# Fitting a minibinder to ferrous iron transport protein A

An exposed β-strand offers backbone hydrogen bonds, but water satisfies those just as readily. A binder generally must also cover the greasy side chains nearby and accommodate the surrounding charges. This was the problem that a site on ferrous iron transport protein A, from Clostridiaceae, posed for an 88-residue minibinder.

Target sequence: MIRLNLQKENTICQIVELEGSNKFISKITAMGLTNGTMIEVVQNDKKSPVLLFARDTMIAVSKEEAKKIIVKEVL

Starting binder: SNIEEEFKEVIKQIKEAIKRLIKKALNSDDKEEQVKLLKKAIKILKALIRARKFHVIVGDDVPEINEEEKEELEKMAEEAIKEIKKKQ

Predicted starting complex, target first:
Amino acid sequence: MIRLNLQKENTICQIVELEGSNKFISKITAMGLTNGTMIEVVQNDKKSPVLLFARDTMIAVSKEEAKKIIVKEVL
Amino acid sequence: SNIEEEFKEVIKQIKEAIKRLIKKALNSDDKEEQVKLLKKAIKILKALIRARKFHVIVGDDVPEINEEEKEELEKMAEEAIKEIKKKQ
């Protein structure tokens, strides 16, 4: 299991834990990202936000906030 | 607001990252690497066009891109794909 900011791009992952403030966790969960959610890490380079795709939603995550999302690689 | 400024900066950084990827691919002397990078760029651009929603996570908030901003990104992605195909 690793923090999303370190997850290699072009991979499929499962969210295993959300860390942070109650507001952060509530907002992330309300948009459909919770424990067990499958996500695709579309792009993650050193200079840009982490770009995710989940079902029909594109999600851009700043590097700082990506540290609060713990994932495990599935494929 | 600070969130709106961070939102705009994140969108700008994504656009710049895609542009850097395409530029790197087109400047590559290694044809295998060029094909790999262009496939990655096209995958990202198609995902942008296919997405029905676009959220940005900044600080403790998850602002959603509005319809006008989403349409702009879709048009940019469509034009970028045309440019890639034109240079083959």

All structures here were predicted, and every verdict on binding was computed from them rather than measured.

In the starting model, binder residues 53–57 formed a strand paired with target residues 56–62, while two binder helices and a loop covered the neighbouring surface. Each variant was made from the incumbent, the best design so far, and compared with it.

## D60L/V62T

In the binder loop, D60 hydrogen-bonded to target S21 and touched K23, while V62 rested on target K27 and M31. Substituting both brought a large predicted loss.

L60 met target K23 and F24 and made a backbone hydrogen bond to K27, but T62 kept only M31. Distant contacts also vanished, including a backbone bond between binder K53 and target D56, so the altered loop may have shifted the wider interface.

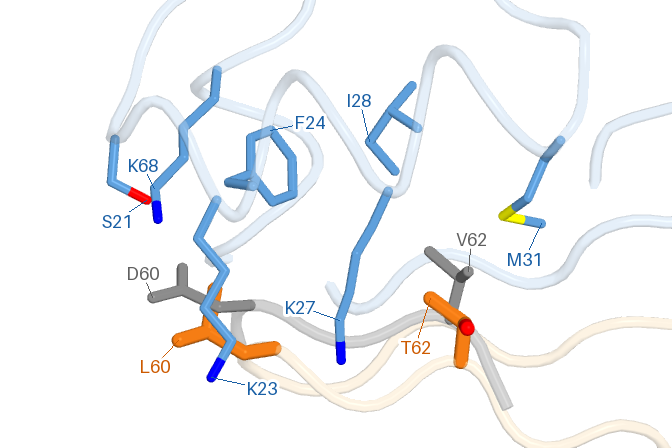
D60L/V62T, with old side chains in gray, new ones in orange and target residues, including S21, K23, F24, K27 and M31, in blue. In every panel, a dashed line is a polar contact in that particular model; only those that persist from model to model count as bonds in the text.

## A17L/D60G

A17, in the binder's first helix, only grazed target Q43, D45 and S48; loop residue D60 engaged target S21 and K23. This variant ranked higher and became the incumbent.

L17 settled against target Q43, and the G60 backbone hydrogen-bonded to target E65. Binder A51 and D61 gained packing against target M58 and K27, respectively. Leucine's reach, glycine's flexibility or both may have helped.

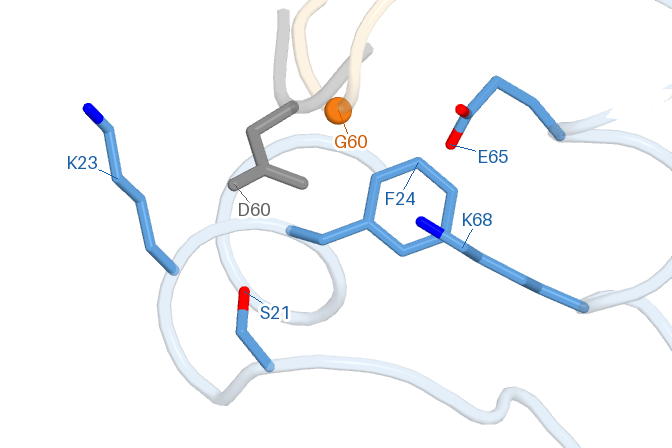
D60G near target S21, K23, F24 and E65.

## L17N/V58N

The newly installed L17 lay against target Q43, and loop residue V58 skimmed target S62 and E65. With asparagine at both positions, the design was expected to be a much weaker binder.

No reliable binding arrangement emerged. Losing two hydrophobic side chains plausibly cost packing, either at the interface or within the binder.

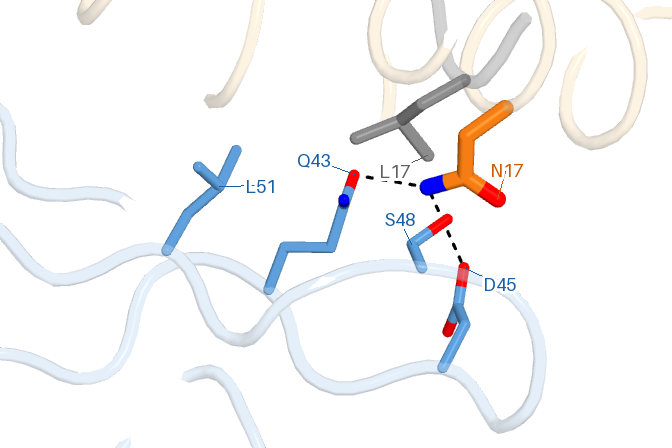
L17N among target Q43, D45, S48 and L51.

## Q13R/I57A

Q13, in the first helix, touched target P49. Strand residue I57 nestled among target F24, I28, M31, I59, V61 and E65, its backbone paired with A60 and S62. The variant ranked far lower.

Its placement on the target was uncertain. Alanine probably left the largely hydrophobic pocket underfilled, although a contribution from Q13R could not be excluded.

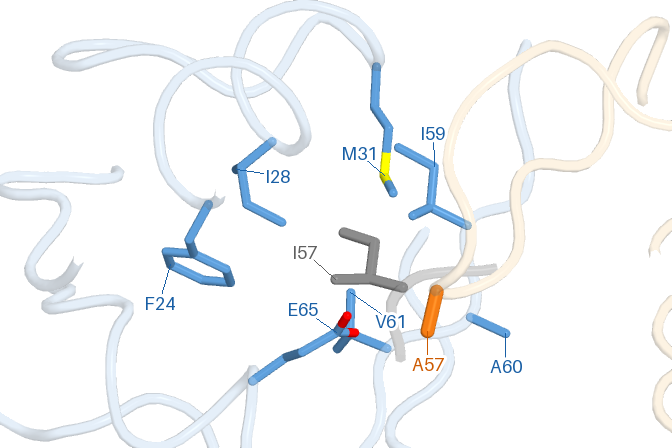
I57A surrounded by target F24, I28, M31, I59 and V61.

## Q13E/I44W

These substitutions changed Q13, beside target P49, and I44, which reached from the second helix to target V42 and Q43. The predicted loss was large.

The model gave no trustworthy contacts. Tryptophan may have been too bulky for the space between the binder helix and the target strand.

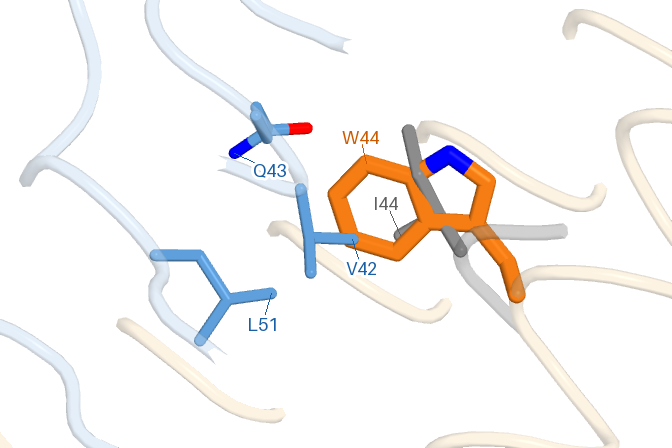
I44W beside target V42, Q43 and L51.

## A51I/D61E

In the loops flanking the binder strand, A51 touched target M58, and D61 packed and formed a salt bridge with target K27. The pair was expected to make a weaker binder.

E61 bridged to target K23 and K27, but I51 found no lasting partner, and binder R52 lost its backbone bond to target D56. A branched side chain at 51 may have disturbed the approach to the strand, outweighing the added charge pairing.

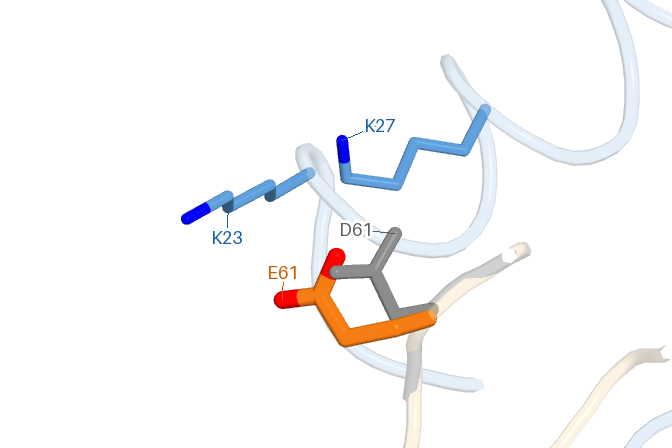
D61E with target K23 and K27.

## L48F/V62S

L48, in the second helix, leaned on target M58, and loop residue V62 covered target M31. The variant ranked below the incumbent.

F48 reached target L51 as well as M58, but binder A51 lost M58, and S62 scarcely met the target. Serine probably covered methionine poorly, while the larger ring may have displaced A51.

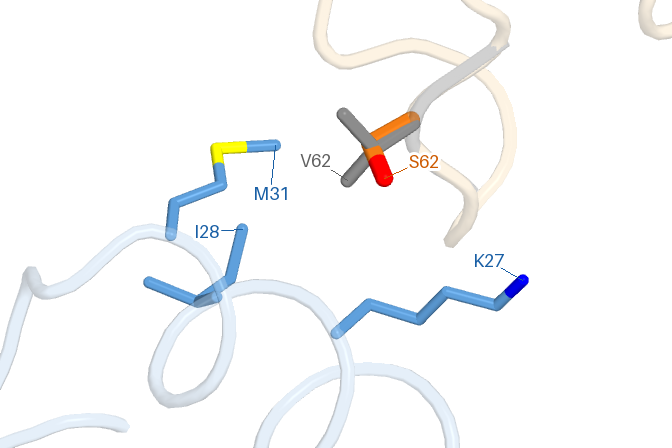
V62S facing target K27, I28 and M31.

## K43R/F54M

K43, in the second helix, hydrogen-bonded to target N10 and formed a salt bridge with target E40. Strand residue F54 lay over target M58 and A60. The result was a predicted gain, and both substitutions joined the incumbent.

R43 packed against target N10 and hydrogen-bonded to the V42 backbone, M54 retained target M58, and binder R20 gained a hydrogen bond to target S48. Arginine's reach or methionine's pliability might have improved the fit, but their effects were not separated.

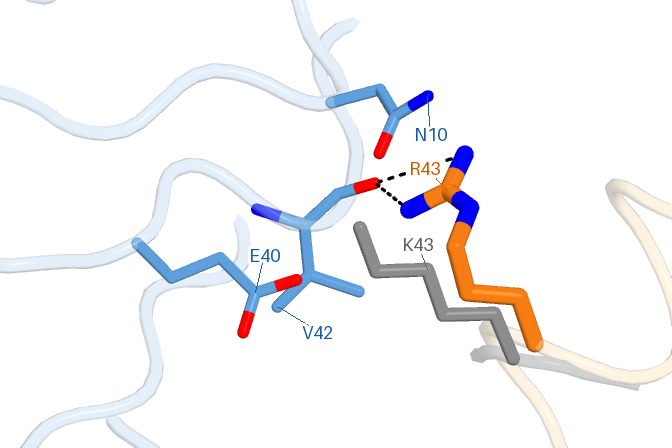
K43R beside target N10, E40 and V42.

## I14Y/K40E

On the binder helices, I14 contacted target L51 and K40 formed a salt bridge with target E9. This variant fell far down the ranking.

It could not be positioned with confidence. Glutamate would have faced a like charge, and tyrosine might have crowded target L51; either could explain the result.

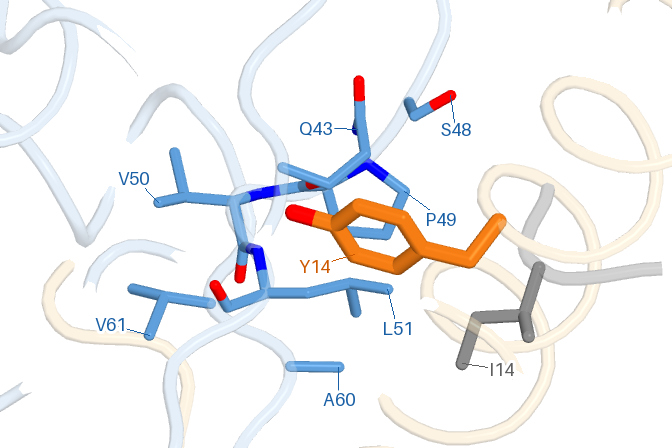
I14Y, laid onto the earlier design's pose, near target P49, L51 and A60.

## Q13E/K40Q

Binder Q13 sat against target P49, and K40 paired with the charge of target E9. Changing them produced a predicted loss.

E13 kept P49 and Q40 hydrogen-bonded to E9. Binder R43 gained polar contacts with target N10 and E40, whereas R20 lost its bond to target S48. Giving up the E9 salt bridge was a plausible cost, consistent with the K40E variant.

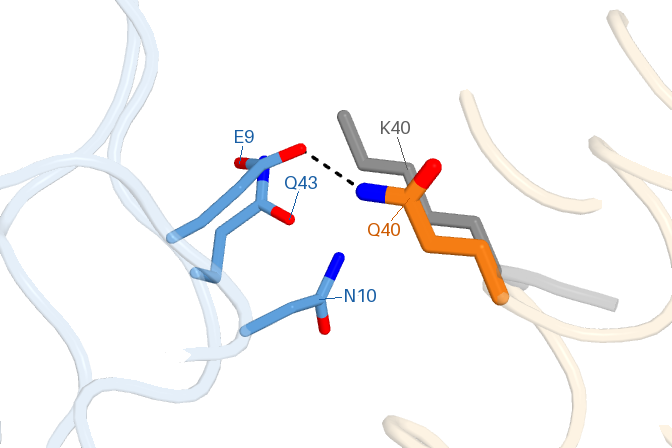
K40Q near target E9, N10 and Q43.

## R52K/H55V

Just before the binder strand, R52 held target D56 through packing, a backbone bond and a salt bridge. H55 touched target M31 and paired with the M58 and A60 backbones. The ranking was essentially unchanged, so the incumbent stayed.

K52 lost the salt bridge, while V55 added packing against target T57 and I59. The backbone bonds survived, and the side-chain effects may have been small or offsetting.

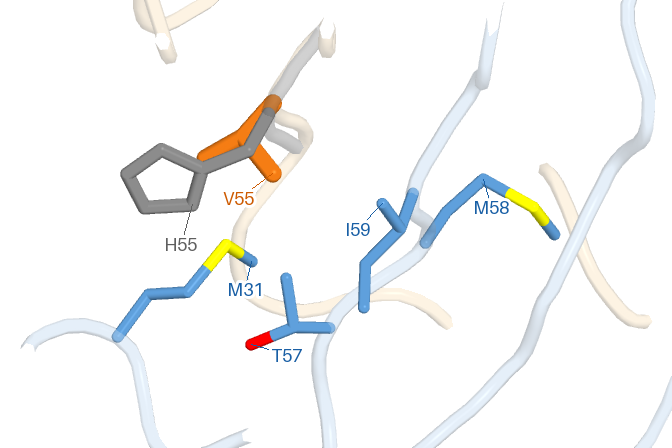
H55V beside target M31, T57, M58 and I59.

## R20Y/H55S

From the first helix, R20 formed a salt bridge with target D45, touched K47 and hydrogen-bonded to S48. The H55 side chain rested on target M31. A weaker binder was predicted.

Y20 made no persistent contact, and S55 kept its backbone bonds but lost M31. Strand pairing apparently could not make up for the missing side-chain interactions.

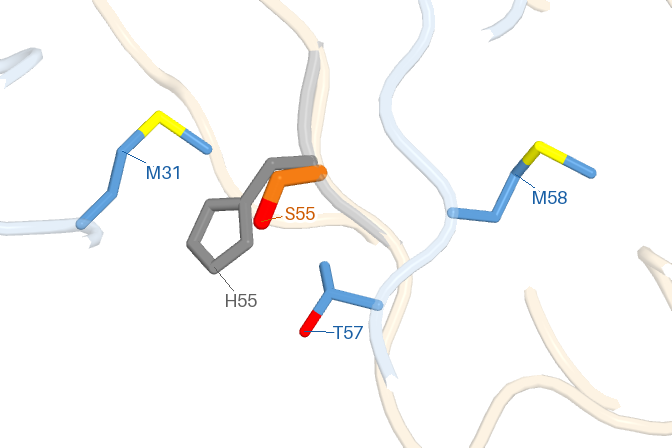
H55S near target M31, T57 and M58.

## I44Q/G60H

Binder I44 packed against target V42 and Q43, while G60 by now only brushed target F24, K27 and E65. The substitutions carried a large predicted loss.

Neither new residue made more than glancing contact, and binder R43 lost its bond to the target V42 backbone. Together with the I44W variant, this suggested a preference for a medium-sized hydrophobic residue at 44, though replacing glycine could also have strained the loop.

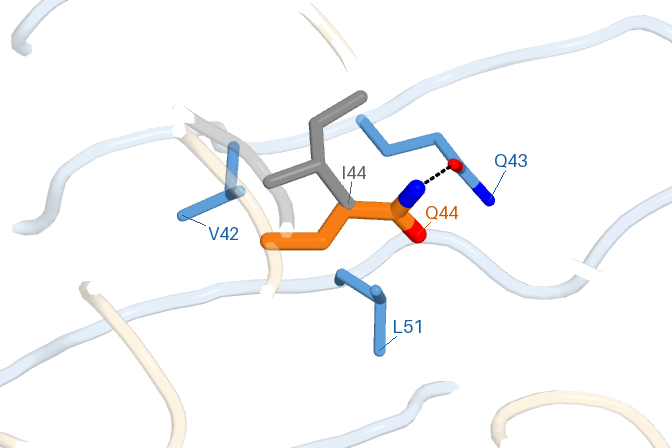
I44Q facing target V42, Q43 and L51.

## L17F/V56I

Binder L17 lay against target Q43 and S48, and strand residue V56 hardly reached target A60. The enlarged pair ranked much lower.

F17 touched target Q43 and L51. Binder R43 gained a salt bridge to target E40 but left N10 and V42, and R20 lost its bond to target S48. The ring may have nudged the helices out of position.

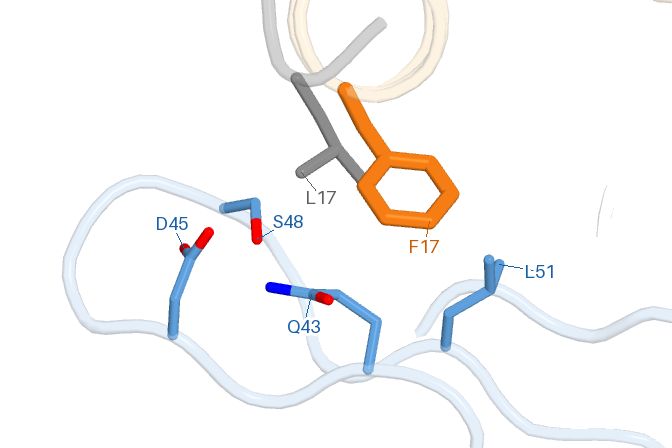
L17F among target Q43, D45, S48 and L51.

## L48M/G59V

Binder L48 contacted target M58, while loop residue G59 lay at the fringe of target E65. This design was expected to bind far more weakly.

No dependable complex was obtained. Glycine permits backbone angles that valine disfavors, so loop strain was one possibility, alongside altered packing at 48.

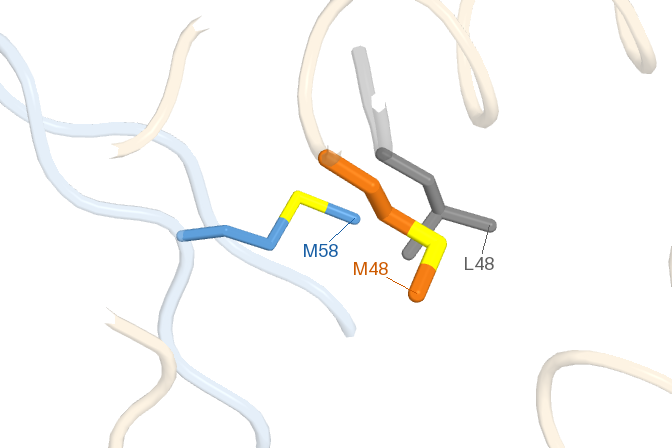
L48M beside target M58.

## V58L/G59E

Both loop residues made only marginal contact, V58 with target S62 and E65, and G59 with E65. A large predicted loss followed.

The binding geometry was unresolved, and such faint original contacts did not explain the result. The turn may have needed glycine, or target E65 may have repelled the new glutamate.

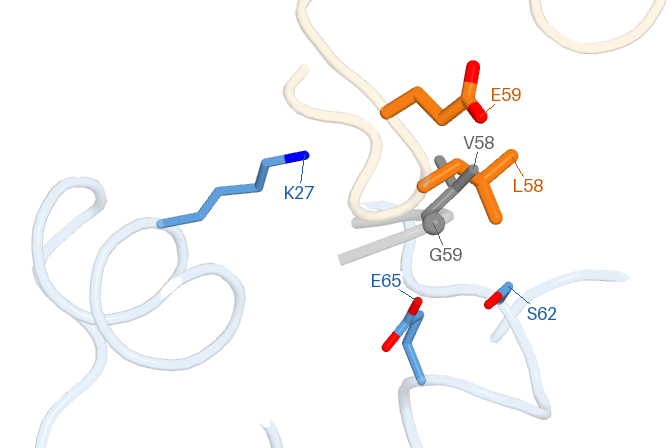
V58L/G59E near target K27, S62 and E65.

## Q13E/D61E

Binder Q13 touched target P49, and D61 packed and paired charges with target K27. The variant ranked about level with the incumbent and was not kept.

E13 retained P49, and E61 retained the salt bridge. This apparent tolerance pointed toward I44W, K40Q and A51I as the likelier causes of the earlier losses involving these substitutions.

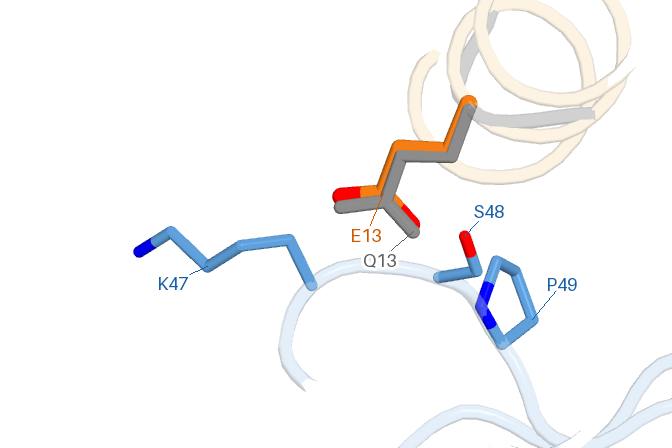
Q13E beside target K47, S48 and P49.

## R43N/M54Y

Binder R43 engaged target N10 and the V42 backbone, and M54 lay on target M58. Their replacement was predicted to give a much weaker binder.

The modelled placement was too uncertain to interpret. Asparagine may have been too short to stand in for arginine, and tyrosine may have put a hydroxyl into greasy surroundings.

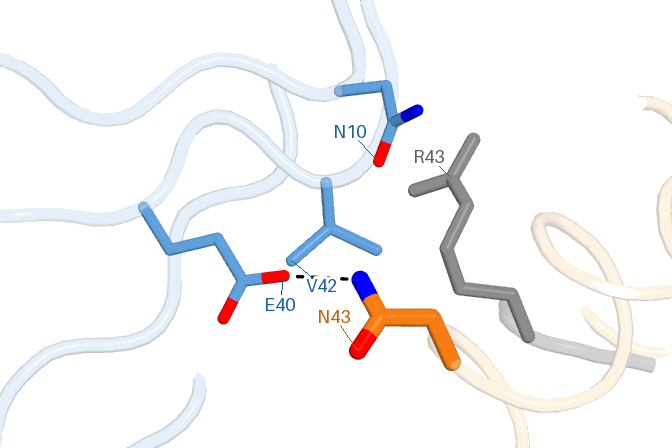
R43N near target N10, E40 and V42.

## I57F/V62Y

Binder I57 filled the pocket around target F24, I28 and I59, while V62 covered target K27, I28 and M31. The aromatic pair ranked far below the incumbent.

F57 stayed in the pocket but lost target I59 and the backbone bonds to A60 and S62. Y62 had no stable contact. The rings were probably too large, prying the end of the strand away.

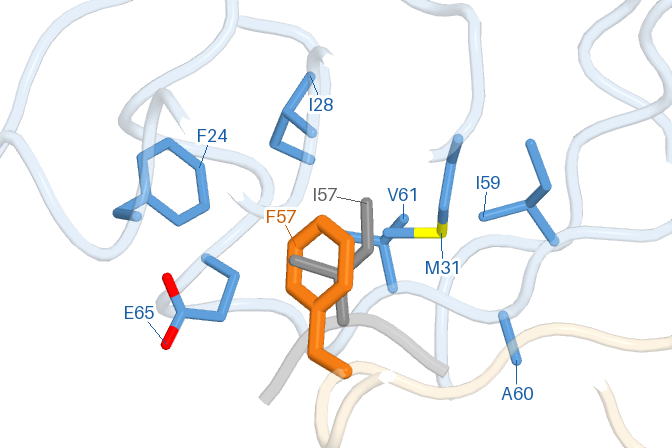
I57F among target F24, I28, M31, I59 and A60.

## A17L/K43R/F54M/D60G

The best design overall carried these four substitutions and ranked far higher than the start. Its interface was predicted with confidence, although real binding remained untested.

Final binder: SNIEEEFKEVIKQIKELIKRLIKKALNSDDKEEQVKLLKKAIRILKALIRARKMHVIVGGDVPEINEEEKEELEKMAEEAIKEIKKKQ

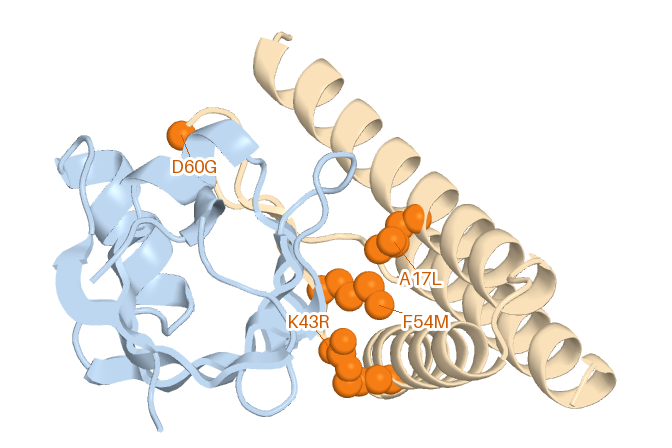
The final complex, with the target in pale blue, the binder in pale orange and side chains that differ from the start as orange spheres.

## What the target wanted from a binder

Because substitutions came in pairs, preferences at single positions remained inferences. The predictions favored a binder strand paired with the backbone of target M58, A60 and S62, with isoleucine at 57 filling the adjacent hydrophobic pocket. Moderately sized nonpolar residues suited the surrounding surface: binder L48 and M54 over target M58, V62 over target M31, and binder I14, L17 and I44 along the helices. Position 55 accepted histidine or valine, both of which reached target M31.

At the rim, the models favored long, positive side chains at binder 20, 40 and 43, facing target D45, E9 and the V42 backbone, respectively, and an acidic residue at 61 for target K27. Small residues at binder 51, 59 and 60 appeared to suit the loops.

The predictions argued against aromatic rings at binder 14, 17, 44, 57 and 62, against making hydrophobic contact residues small or polar, and against removing the positive charge opposite target E9. An added contact was a poor guide to predicted affinity when hydrogen bonds to the target backbone were lost along with it.